Researcher: A tyrosine sits among the strands of this site, with hydrophobic side chains beside it and acidic loops nearby. It belongs to our target, a DUF2170 family protein from Pseudomonadota: MQSLLDQLRGLDALAGAAMGGLPVQLQPIPGSTPVVQVSIEGRDELPIFITSSDMQIICICYLWTEDEVKPERRTELLESLLDLNPSVPLSSFGRVDGRYVLTGALGRNARVEDVAREVAVLSDNAIDALDALSEFLN

The starting design is an 81-residue minibinder: HRRFRSFTERLLEEIEESGGSPEAKQRYYDFITLQISAILTREKRAQVRARLAAGGSEEDEAELRRLEAELAEIQRRLRQF

This is the structural model for those sequences.
């Protein structure tokens, strides 16, 4: 945990600046796995989670779950996500245990400035995805 | 902005509705930690699978079995949310 927090020092100010000055708050999540929650004012419903592995820094935003997808539109949604992935900047759609996500990955030793850019872009992408894909959701 | 209720928003609303109860906060933290653990466990499994495809070792086989068991337990717990 402390290693990740040290690496992310100043992320709140840098990400906020990258988003036009939105206030950003970092919160370590208590647990055995190192996780930092990034909360952005005006986007409290879409927190971003940052964790690290031996290989990478991973930024994750949870979107919707399988039970929120219109069953009759699910195949079309999945094809749309695949079609969008090559053009979504710095983020990719995925699904983890029935939960749809946008994720972005950086090298393990990424500079905090790069993480800030990733967070800012991921947050914008998440908002855009909810707007663009809402027709497929209940 | 279209108002779609994200899954994390629903858990955060449970915290608000409970008046910030320690139980609701702990449920949120447990969910987030468990989800992230699933992602990281899958990453480790992919790395071990790559080593096994390249020849691997008996230690890699044991590690794969351990990671698969760990992931199954994480998934079992996630179904409670």

Modeller: Every structure and outcome here is a computed prediction, with no laboratory measurement behind it. Each mutant is compared with the template, meaning the best design so far, and its substitutions carry forward only if it becomes the new template.

Researcher: Is Phe4→Pro in the binder likely to hurt the interaction?

Modeller: No, predicted binding stays about the same. This loop phenylalanine rests against target Trp64, Glu68, Leu130 and Leu137. Proline holds none of them steadily, but binder Arg3 reaches target Leu130, which may compensate.

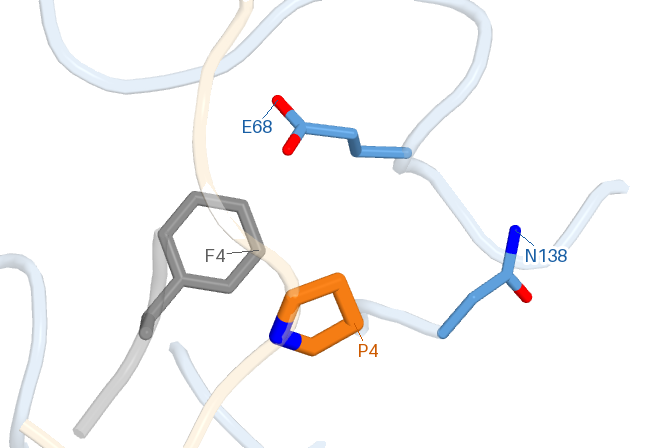
Phe4→Pro near target Glu68 and Asn138, with the old binder laid onto the new pose, the old side chain gray, the new one orange and target residues blue. Each close-up shows one of several predicted models, with close polar atoms joined by dashes; only those that persist from model to model count as bonds in the text.

Researcher: Tell me plainly whether Arg5→Lys with Ile36→Tyr helps or harms.

Modeller: It harms predicted binding greatly. Loop residue Arg5 only grazes target Glu68, while Ile36 in helix 2 sits against target Val35 and Thr51. The mutant cannot be placed reliably, so there are no new contacts to read. Tyrosine may be too bulky, but neither substitution is isolated.

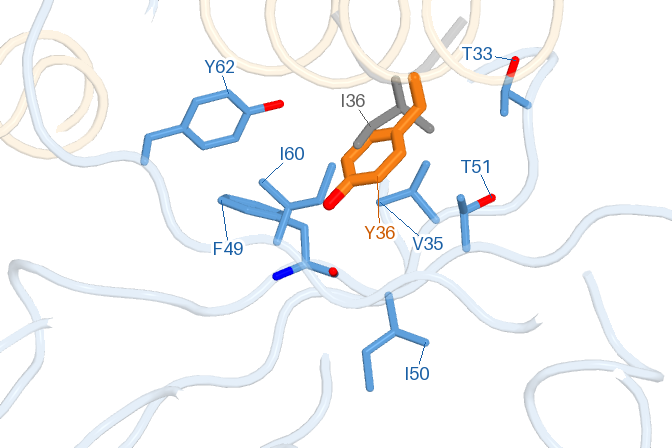
Ile36→Tyr with target Val35, Phe49, Thr51, Ile60 and Tyr62.

Researcher: Is Glu9→Ile with Leu40→Phe likely to be harmful?

Modeller: Yes, the prediction is far worse. Position 9 in helix 1 touches target Glu45 either way. In helix 2, leucine meets target Thr51, whereas phenylalanine also spreads onto target Thr33, Ser52 and Ser53. Hydrogen bonds from binder Ser37 to target Thr33 and binder Tyr29 to target Gln27 disappear, so the ring may disturb the helix's fit.

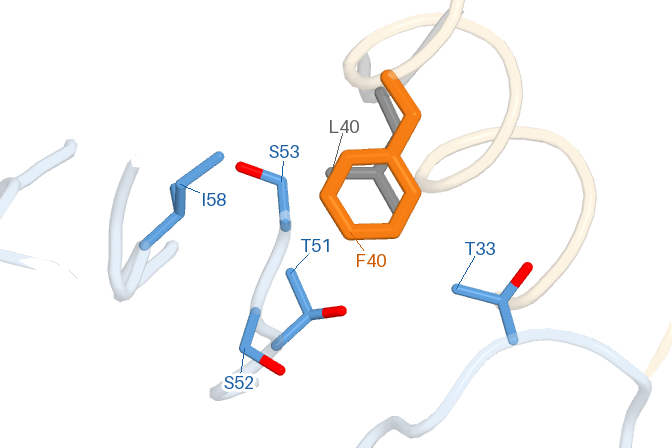
Leu40→Phe with target Thr33, Thr51, Ser52 and Ser53.

Researcher: How does Phe4→Ile with Tyr29→Ile look for binding?

Modeller: Unremarkable, with little predicted change. Ile4 retains only target Leu137. In helix 2, the new isoleucine keeps target Pro30 but gives up target Ile29 and the hydrogen bond to target Gln27. Neither ring seems essential.

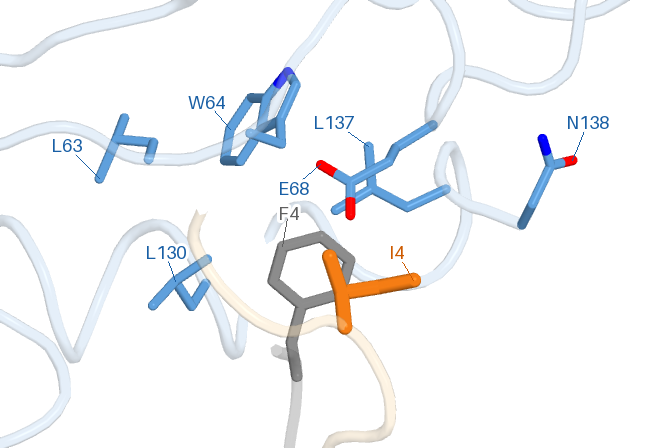
Phe4→Ile with target Trp64, Glu68, Leu130 and Leu137.

Researcher: Would Leu40→Ile with Phe81→Leu hurt the interaction?

Modeller: No, it is expected to stay much the same. Ile40 keeps target Thr51 and adds target Ser53, suggesting that an aliphatic side chain of leucine's size fits here. Binder position 81, in a loop, has no lasting contact in either form.

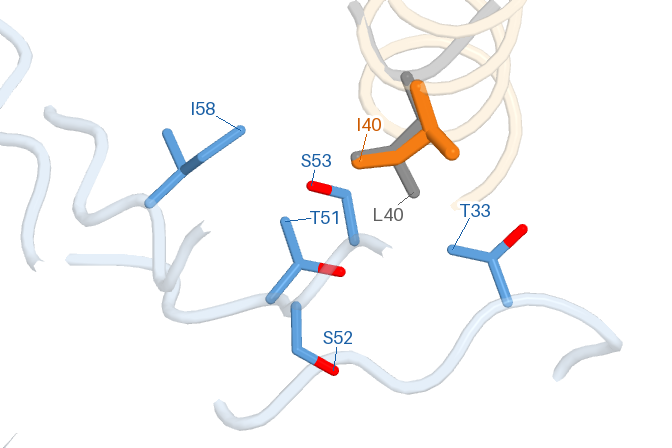
Leu40→Ile with target Thr51, Ser53 and Ile58.

Researcher: Does Glu43→Asp help or harm?

Modeller: It harms modelled binding. From helix 2, glutamate hydrogen-bonds to target Ser53 and Gln56, which aspartate hardly reaches. The charge is unchanged, so the loss probably comes from being one carbon shorter.

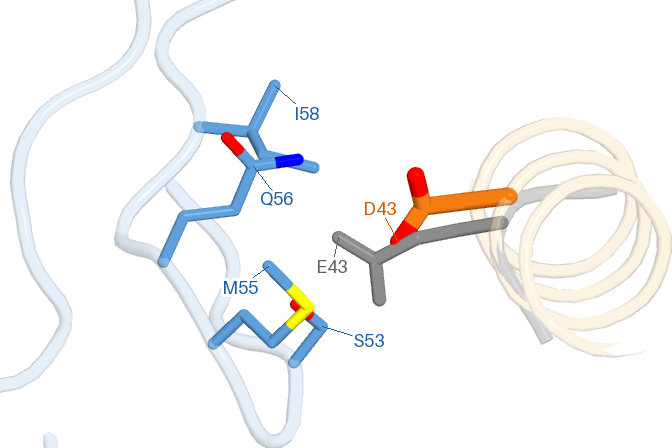
Glu43→Asp with target Ser53 and Gln56.

Researcher: Is Gln35→Glu with Ile39→Tyr likely to be harmful?

Modeller: No, it is predicted to be neutral. Both lie in helix 2. Glu35 gains a salt bridge to target Arg99 but leaves target Tyr62. Tyr39 keeps target Ile60 and Val96 and adds Ile58 and Thr103. Contacts lost at binder positions 6 to 8 may offset these gains.

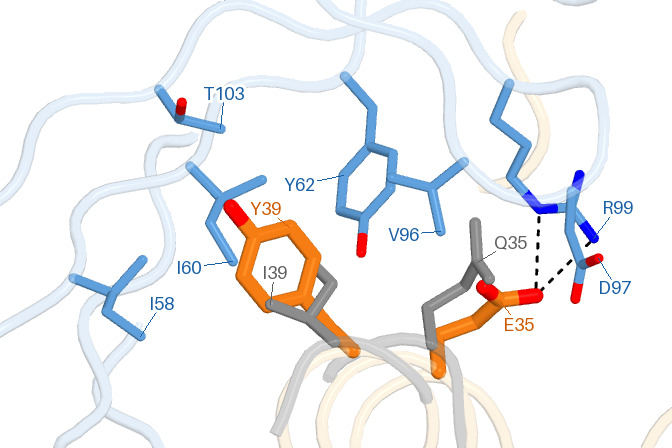
Ile39→Tyr and Gln35→Glu with target Ile58, Ile60, Val96 and Arg99.

Researcher: How does Tyr29→Asp with Gln75→His look?

Modeller: Computed binding is about level. Asp29 touches target Ile29 but loses target Gln27 and Pro30, again suggesting a tolerant position. In helix 3, histidine preserves glutamine's hydrogen bond to target Asp97 and also leans against it.

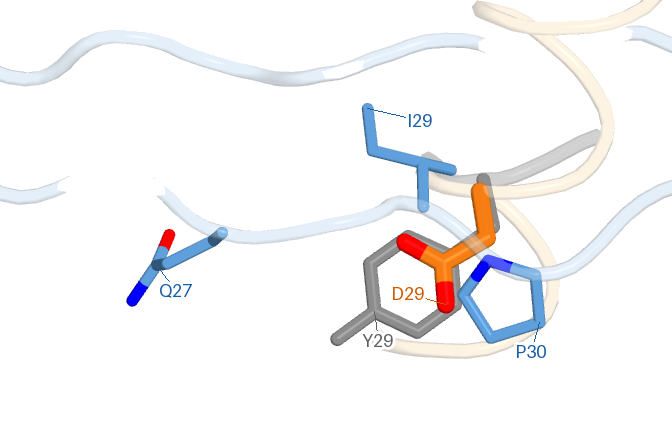
Tyr29→Asp with target Gln27, Ile29 and Pro30.

Researcher: Is Ser6→Tyr with Arg10→Tyr likely to hurt?

Modeller: No, the predicted interaction holds steady. Loop position 6 trades a hydrogen bond to the target's Glu45 backbone for packing against target Glu45, Leu46 and Leu130. Position 10 in helix 1 loses its salt bridge to target Glu68, which now bonds to the backbone of binder Arg5. The changes may cancel.

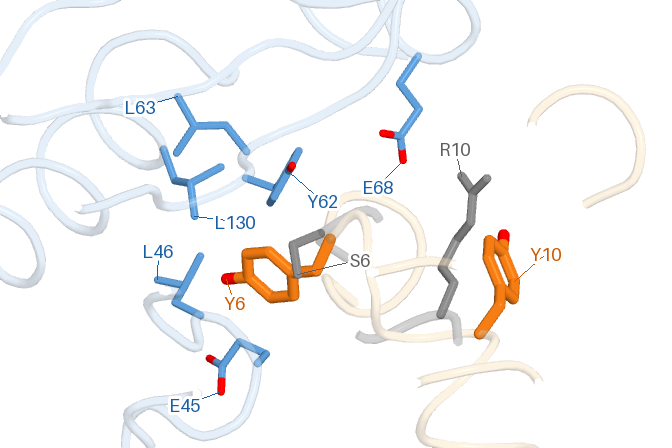
Ser6→Tyr and Arg10→Tyr with target Glu45, Leu46, Glu68 and Leu130.

Researcher: Tell me whether Glu9→Ala with Thr33→Gln helps or harms.

Modeller: It helps predicted binding, and this mutant becomes the template. Ala9 still touches target Glu45. Binder Thr33 in helix 2 only skims a target loop, whereas glutamine lies along it, hydrogen-bonding to the backbone of target Ile29, Pro30 and Thr33 and to that threonine's side chain. The longer reach of the amide is the likely reason, though the substitutions are not separated.

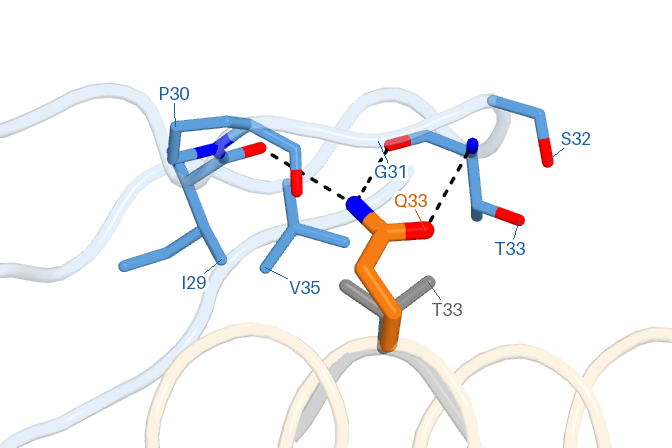
Binder Thr33→Gln with target Ile29, Pro30, Gly31 and Thr33.

Researcher: Is Ile39→Trp with Arg42→Asn likely to be harmful?

Modeller: Yes, binding is predicted to weaken. Tryptophan keeps target Ile60 and Val96 and adds Ile58, Val101 and Thr103. Further along helix 2, however, Asn42 loses arginine's salt bridge to target Asp97. Either that loss or tryptophan's bulk could outweigh the extra packing.

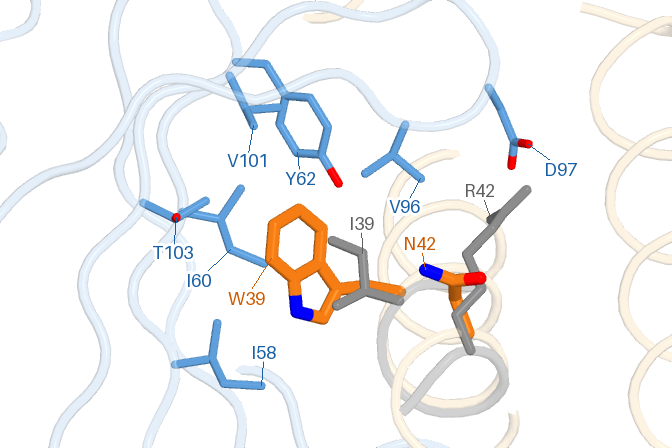
Ile39→Trp and Arg42→Asn with target Ile60, Val96, Asp97 and Val101.

Researcher: How does Thr8→Val with Ala62→Glu look?

Modeller: Promising: modelled binding improves, and both join the template. Thr8 in helix 1 currently touches only target Phe49, while valine also meets target Pro47 and Tyr62. Replacing a hydroxyl with a methyl plausibly suits this hydrophobic patch. Binder Gln35 also gains a hydrogen bond to target Tyr62. Binder position 62 in helix 3 makes no steady contact either way, though an indirect contribution is possible.

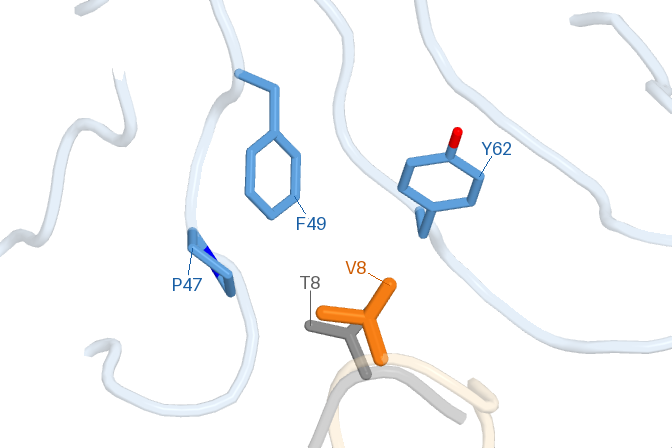
Thr8→Val with target Pro47, Phe49 and Tyr62.

Researcher: Would Phe4→Pro with Gln75→Arg hurt the interaction?

Modeller: Yes, it is expected to. Phe4 has no stable contact in this template, and proline picks up target Leu130. Arg75 touches target Asp97 but loses glutamine's hydrogen bond, despite its complementary charge. Proline's earlier neutrality points toward arginine as the cause, although that comparison uses a different template.

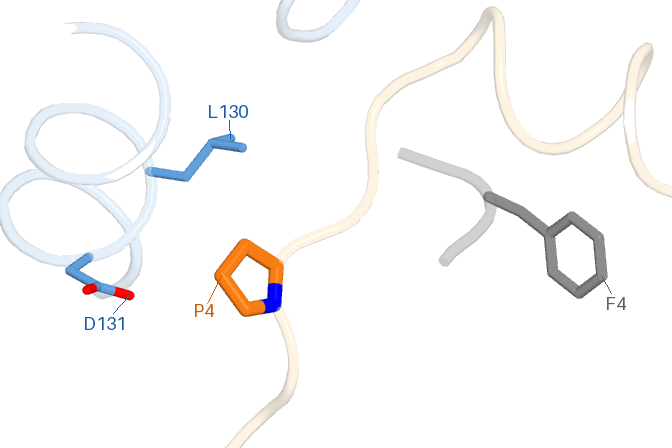
Phe4→Pro near target Leu130 and Asp131, with the old binder laid onto the new pose.

Researcher: Does Phe4→Leu with Ser6→Asn help or harm?

Modeller: Neither, really, in the prediction. Leucine, like phenylalanine, finds no steady partner. Ser6 now rests on target Tyr62, and asparagine keeps that contact, bonds to the tyrosine's backbone and reaches target Leu63, without evident benefit.

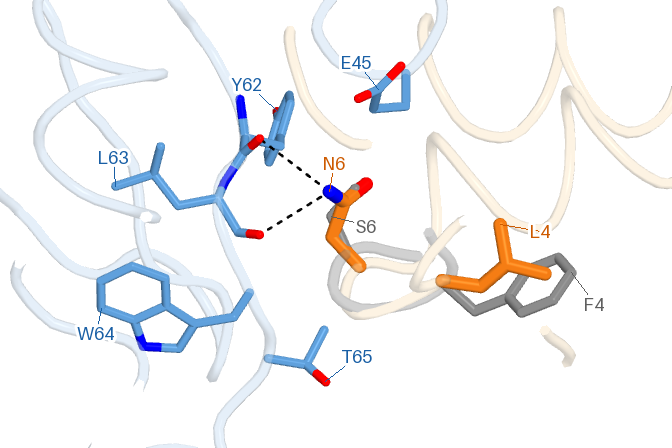
Ser6→Asn and Phe4→Leu with target Tyr62, Leu63 and Trp64.

Researcher: Is Phe7→Gln likely to be harmful?

Modeller: No, it is predicted to be beneficial, and it enters the template. Both side chains only brush target Thr65 and Arg99 from helix 1, so their own contacts do not explain it. The effect may be indirect: binder Arg5 gains a backbone hydrogen bond to target Thr65 and packing against target Glu68, while binder Gln35 bonds to target Asp97.

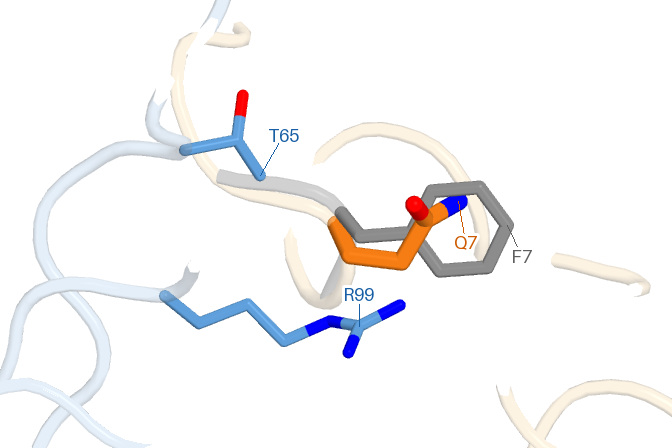
Phe7→Gln with target Thr65 and Arg99.

Researcher: How does Ala9→Glu with Gln35→Met look?

Modeller: Poor; computed binding deteriorates. Methionine keeps the packing against target Tyr62 and Arg99 and adds Val96, but loses glutamine's hydrogen bonds to target Tyr62 and Asp97. Position 9 still touches target Glu45, now with a like charge. Either could matter, and binder Arg5 also loses its hold on target Trp64 and Thr65.

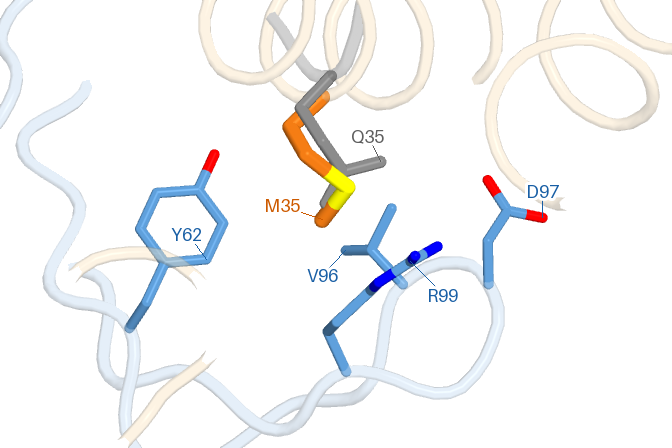
Gln35→Met with target Tyr62, Val96, Asp97 and Arg99.

Researcher: Is Tyr29→Leu with Gln47→Val likely to hurt?

Modeller: No, predicted binding is about the same. Leucine covers target Ile29 and Pro30 as tyrosine does, and position 47 in helix 2 scarcely meets target Met55 in either form.

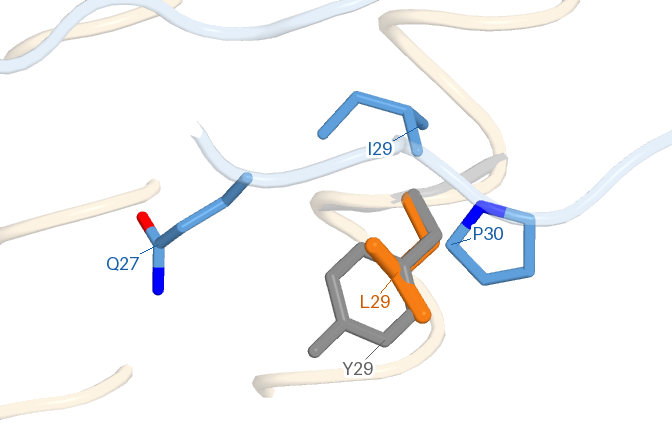
Tyr29→Leu with target Gln27, Ile29 and Pro30.

Researcher: Tell me plainly whether Ser6→Ala helps or harms.

Modeller: It harms predicted binding. Serine's contact with target Tyr62 gives way to a bond from alanine's backbone to target Glu68. Neighbouring binder Arg5 loses its backbone bonds to target Thr65 and its salt bridge to target Glu68. Since tyrosine and asparagine are tolerated in earlier paired mutants, a side chain able to hydrogen-bond may help position this loop.

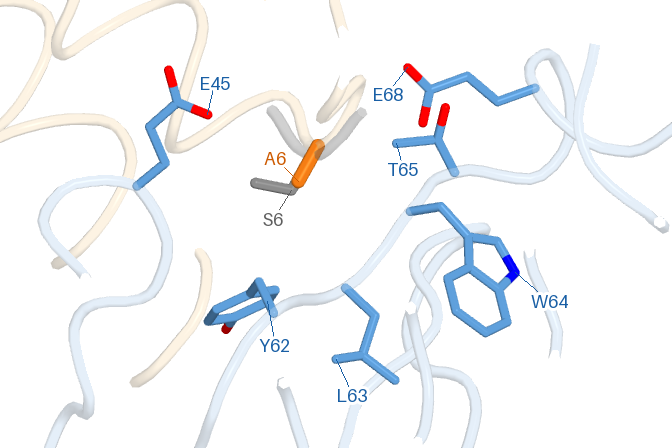
Ser6→Ala with target Tyr62, Thr65 and Glu68.

Researcher: Which design ranks best overall?

Modeller: The template carrying Phe7→Gln, Thr8→Val, Glu9→Ala, Thr33→Gln and Ala62→Glu. It is predicted to bind far better than the start, with a confidently modelled interface.

Its sequence is: HRRFRSQVARLLEEIEESGGSPEAKQRYYDFIQLQISAILTREKRAQVRARLAAGGSEEDEEELRRLEAELAEIQRRLRQF

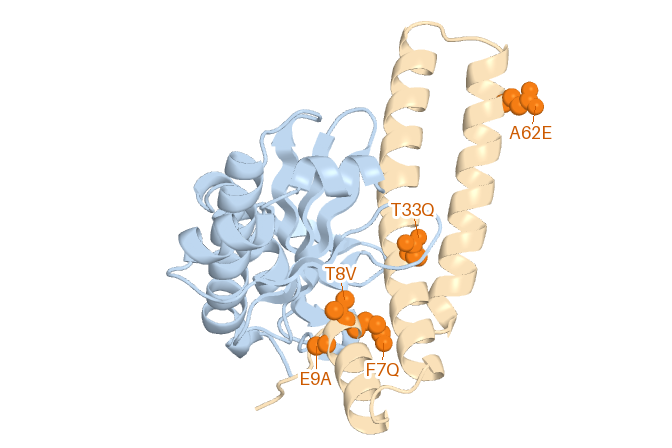
The whole final complex, with the target pale blue, the binder pale orange and side chains that differ from the start as orange spheres.

Researcher: What does this target want from a binder?

Modeller: The predictions favor modestly sized hydrophobic side chains over its strands: binder Val8 on target Phe49 and Tyr62, binder Ile32 on target Phe49, binder Ile36 and Leu40 around target Thr51, and binder Ile39 on target Val96.

Around these, they favor polar side chains long enough to reach their partners. Binder Gln33 bonds to the target loop around Pro30, and binder Glu43 to target Ser53 and Gln56. Binder Gln35, Arg42 and Gln75 converge on target Asp97. Binder Arg5 and Arg10 engage target Thr65 and Glu68, with serine at 6 and glutamine at 7 apparently supporting Arg5. Binder position 29 is permissive, as position 4 mostly is.

The predictions argue against aspartate at 43 and alanine at 6. Less certainly, because the evidence comes from paired substitutions, they disfavor aromatic rings at 36 and 40, and giving up polar bonds to target Asp97 for extra packing.